The target was a DUF3850 domain-containing protein from Gammaproteobacteria.

Target sequence: MKKHELKIDSILYKAVRTGVKTAEIRKDDRNYQVGDILIFSPVDNLTQKSVSPDFCCREVTHKLDGGQYGIEKGYCLLSMKNI

Starting nanobody, numbered sequentially along the chain: QVQLVESGGGLVQAGGSLRLSCAVSGRTSNIVVLGWFRQAPGKEREFVAGITWLEGTSYVADSAKGRFTISRDNAKNSVYLQMDSLKPEDTALYYCAAATIYSSSSLERPESYSYWGQGTQVTVSS

All structures and binding effects described here came from computation, not experiment.

## Candidate 1: E55 and I101

The binder replacements E55->Y and I101->Y were predicted to be deleterious. In the parent sequence, E55 in CDR2 made a backbone hydrogen bond to target E5, despite their like charges, and I101 in CDR3 packed against target I83. The candidate could not be placed reliably, but two bulky rings may have cost more than removing the repulsion gained.

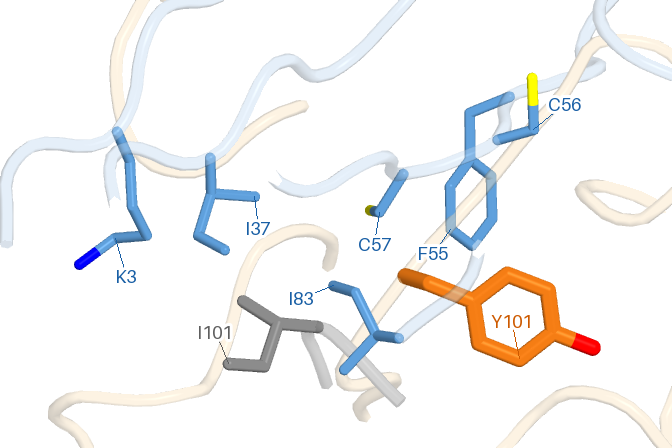
I101->Y overlaid on the parent pose near target K3, C57 and I83, with the old side chain gray, the new one orange and target residues blue. The close-ups each come from a single predicted structure, whose polar contacts are dashed; the discussion ignores those that don't recur across predictions.

## Candidate 2: N30 and L107

Together, N30->T and L107->N were predicted to be neutral, and neither was kept. Binder N30 had only grazed target M1, and threonine found no steady partner. Binder L107 had packed against target P53 and F55, with a main-chain hydrogen bond to P53. Asparagine still touched both, added target D54 and hydrogen-bonded to the P53 backbone, which may explain the tolerance.

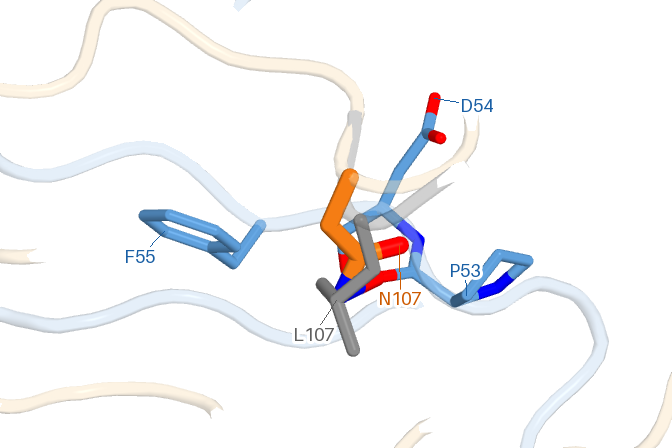
L107->N beside target P53, D54 and F55.

## Candidate 3: S29 and S106

Computed binding went down with S29->T and S106->L. Binder S29 had made a backbone hydrogen bond to target K3, while S106 hydrogen-bonded to target D54. The new contacts were uncertain. Leucine has no hydroxyl to offer an aspartate, a plausible cost, though either replacement could have been responsible.

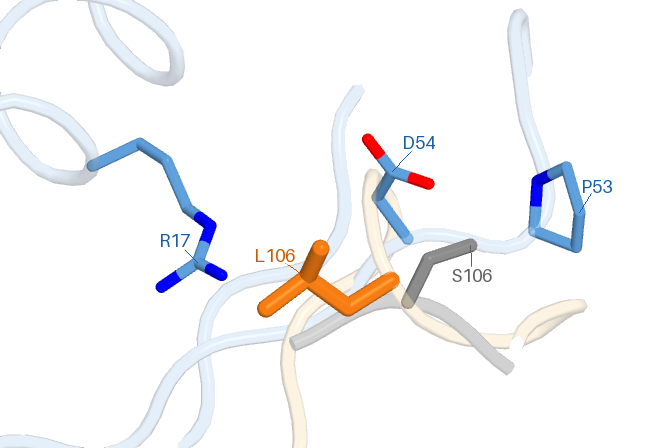
S106->L overlaid on the parent pose near target R17, P53 and D54.

## Candidate 4: E55 and L107

Predicted affinity fell with E55->R and L107->D. An arginine near target E5 offered complementary charge, yet no dependable binding geometry emerged. Aspartate at binder position 107 would bring a negative charge against the nonpolar rings of target P53 and F55, beside the acidic D54, perhaps outweighing any benefit.

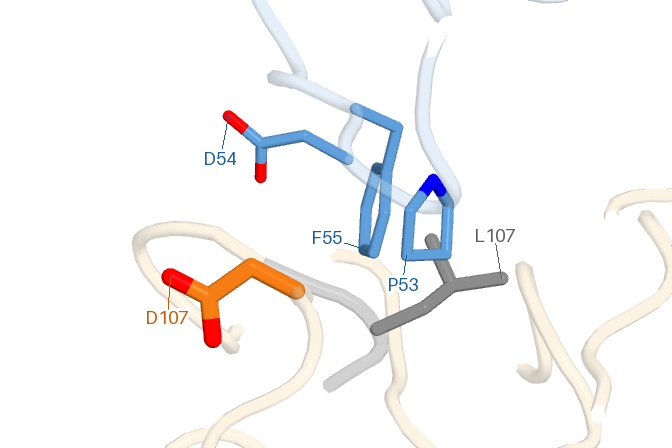
L107->D with target P53, D54 and F55.

## Candidate 5: S58 and S105

With S58->N and S105->E, predicted affinity rose sharply. Binder S105 had only brushed target R17 and F55, whereas glutamate formed a salt bridge with R17 and packed against it and target C56. Binder position 58 went from no steady contact to a light touch on target S50, and neighboring binder T57 gained a hydrogen bond to target E5.

The longer, charged side chain reaching an arginine seemed the likeliest explanation, although neither replacement was tested alone. This candidate became the parent sequence.

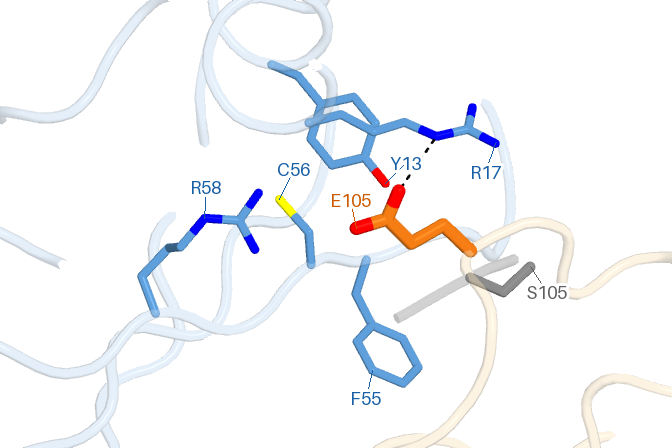
S105->E among target Y13, R17, F55, C56 and R58.

## Candidate 6: N30 and Y59

The pair N30->F and Y59->F was predicted to destabilize the complex strongly. Binder Y59 had lain along target S50 through P53, while binder N30 scarcely reached target K3. Losing a hydroxyl beside this serine-containing loop, or fitting a large ring into CDR1, might have hurt, but the model was too uncertain to distinguish them.

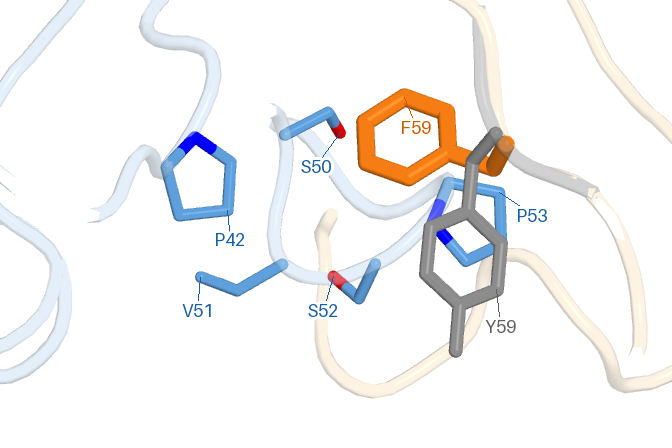
Y59->F overlaid on the parent pose along target S50, V51, S52 and P53.

## Candidate 7: T57 and L107

Computed binding went down steeply after T57->R and L107->N, and no reliable pose remained. Binder T57 had hydrogen-bonded to target E5, and L107 had covered target P53, D54 and F55. Asparagine had been tolerated in candidate 2, which cast suspicion on the long arginine, though that comparison involved a different parent sequence.

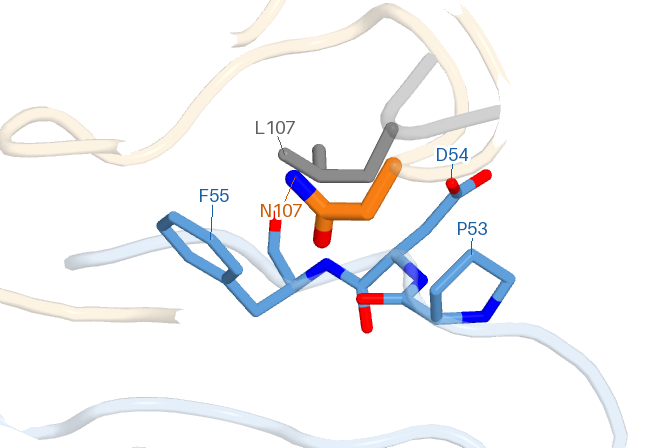
L107->N overlaid on the parent pose against target P53, D54 and F55.

## Candidate 8: N58 and S106

The replacements N58->L and S106->R were predicted to be strongly deleterious. Binder N58 and S106 had made only glancing contacts with target S50 and D54, respectively, and the candidate had no trustworthy placement. Such light contacts did not explain so large a loss.

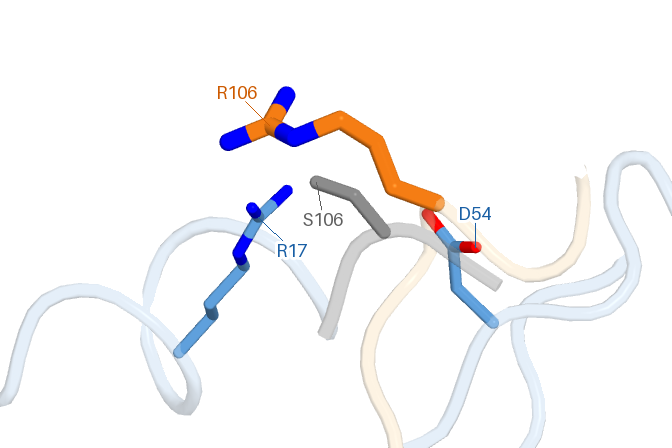
S106->R overlaid on the parent pose near target R17 and D54.

## Candidate 9: E105 and L107

Combining E105->Q with L107->W greatly decreased predicted affinity. Glutamine resembles glutamate in shape but lacks the charge for a salt bridge to target R17. Tryptophan may also have been too large for leucine's place against target P53, D54 and F55. Both reasons remained inferences, since the binding geometry was unresolved.

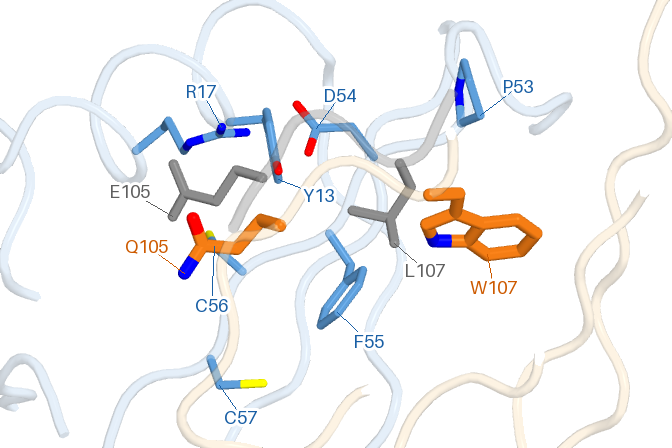
E105->Q and L107->W with target R17, P53, D54, F55 and C56.

## Candidate 10: E55 and I101

Predicted affinity fell sharply with E55->Y and I101->L. Binder Y55 kept the backbone hydrogen bond and packing with target E5 and also reached target R30. Binder L101 stayed against target C57, exchanging target K3 for I83. Target E5 gained packing and a backbone hydrogen bond from binder L54, but lost its bond to binder T57. These modest trades did not account for the size of the decline.

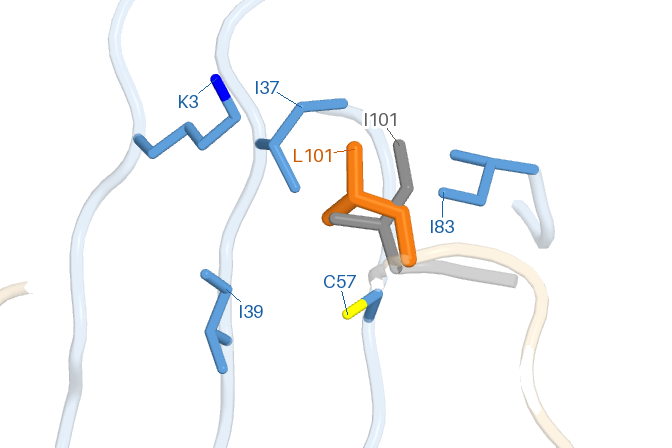
I101->L among target K3, I37, I39, C57 and I83.

## Candidate 11: E55 and Y59

Together, E55->S and Y59->F were predicted to destabilize the complex. Binder S55 added a hydrogen bond to target E5, and binder L54 also engaged it, but E5 lost its packing with binder positions 52 and 55 and its bond to T57. Binder F59 retained target S52 and P53 while losing S50 and V51, and binder I101 left target C57. The thinner packing may have outweighed the new bonds.

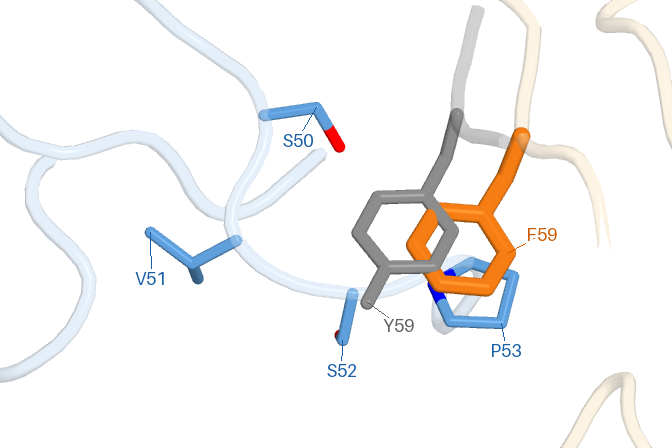
Y59->F beside target S50, V51, S52 and P53.

## Candidate 12: V32 and T100

With V32->T and T100->S, computed binding went down a long way. Binder V32 had rested on target I39 and F55, and T100 had just reached the same phenylalanine. No pose could be assigned with confidence. Threonine matches valine in size but swaps a methyl for a hydroxyl, which probably suited this hydrophobic patch poorly.

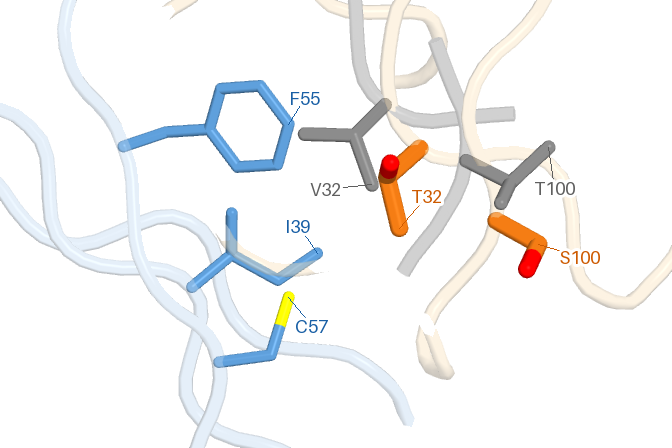
V32->T and T100->S near target I39, F55 and C57.

## Candidate 13: A99 and E108

The combination of A99->P and E108->I was predicted to be highly deleterious. Binder A99 had packed against target F55, and E108 against target P53. Their successors' contacts could not be established. Proline restricts the backbone and might have distorted CDR3, although the branched isoleucine could also have contributed.

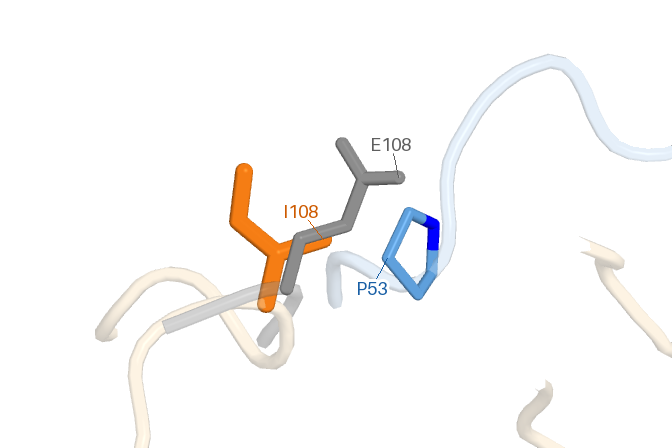
E108->I next to target P53.

## Candidate 14: T57 and E108

Predicted affinity increased with T57->L and E108->F. Binder L57 gave up the hydrogen bond to target E5 and packed against target K7 and S50 instead. Binder F108 kept target P53 and added S52; aromatic rings often sit well against proline. Elsewhere, binder S106 regained its hydrogen bond to target D54, while E105 lost its packing on target R17. Broader packing at the replaced positions plausibly paid for the losses, and both replacements entered the parent sequence.

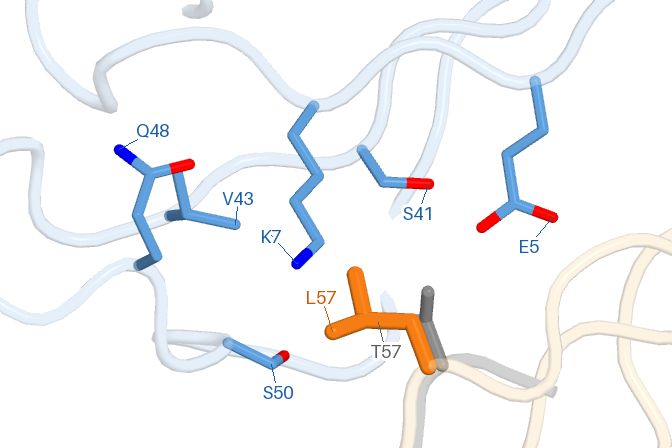
T57->L among target E5, K7, V43 and S50.

## Candidate 15: L54 and S106

Introducing L54->W and S106->K was predicted to destabilize the complex severely. Binder L54 had leaned on target K3, and S106 had hydrogen-bonded to target D54. The new arrangement was ill defined. Lysine might have paired with that aspartate, but like leucine and arginine before it, it may have been too large here; tryptophan added bulk of its own.

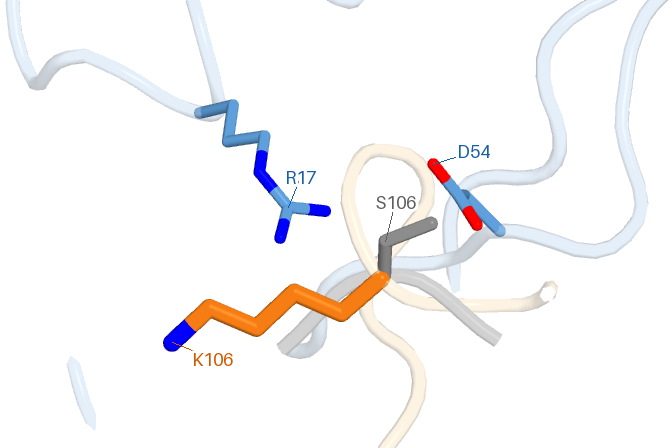
S106->K overlaid on the parent pose near target R17 and D54.

## Candidate 16: I101 and S103

Computed binding went up with I101->L and S103->A, and both were kept. Binder L101 retained target K3 and I83 but lost C57, while position 103 only skimmed target F55 before and after. The contacts offered no clear reason for the gain. Since I101->L also appeared in candidate 10, that earlier loss probably reflected E55->Y or the different sequence context.

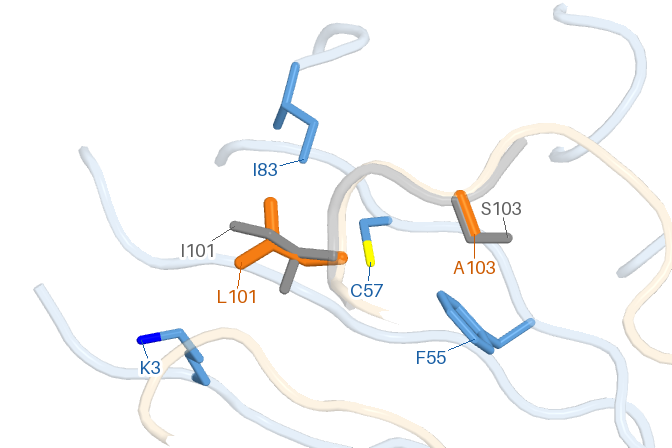
I101->L and S103->A with target K3, F55, C57 and I83.

## The resulting design

Candidate 16 was the best design, with predicted affinity far above that of the starting nanobody. It carried T57->L, S58->N, I101->L, S103->A, S105->E and E108->F.

Final sequence: QVQLVESGGGLVQAGGSLRLSCAVSGRTSNIVVLGWFRQAPGKEREFVAGITWLEGLNYVADSAKGRFTISRDNAKNSVYLQMDSLKPEDTALYYCAAATLYASESLFRPESYSYWGQGTQVTVSS

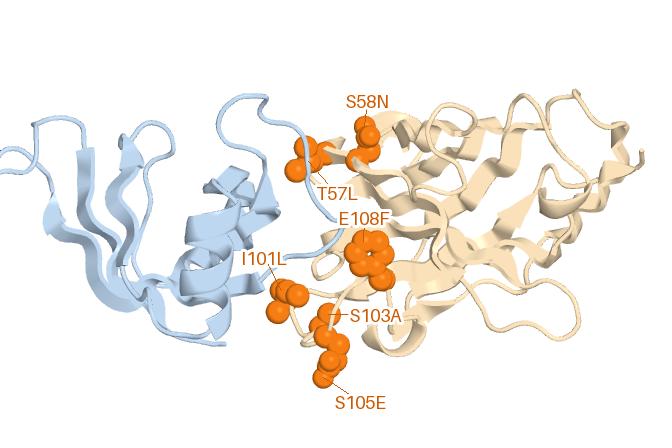
The final complex, with the target pale blue, the binder pale orange and side chains that differ from the start as orange spheres.

## What the predictions favored

The predictions favored nonpolar and aromatic cover for the target loop from S50 to F55. Binder V32, V33, A99 and L107 surrounded target F55, while binder F47, Y59, L107 and F108 met target P53. Leucines suited binder position 57, against target S50, and position 101, against target K3 and I83.

Hydrogen bonds completed the interface, linking binder S29 to target K3, T52 and E55 to target E5, S104 to target R17, and S106 and L107 to target D54. Glutamate at binder position 105, together with asparagine at 58, brought the largest predicted gain, although its salt bridge to target R17 was not evident in the final model.

The predictions favored keeping binder position 106 small and polar, and retaining V32, E55 and Y59. They argued against proline at 99, arginine at 57, tyrosine at 101, tryptophan at 54 or 107, and aspartate at 107. Placing a positive charge near target E5 or D54 never accompanied a predicted gain. Because every candidate carried two replacements, each of these preferences remained an inference.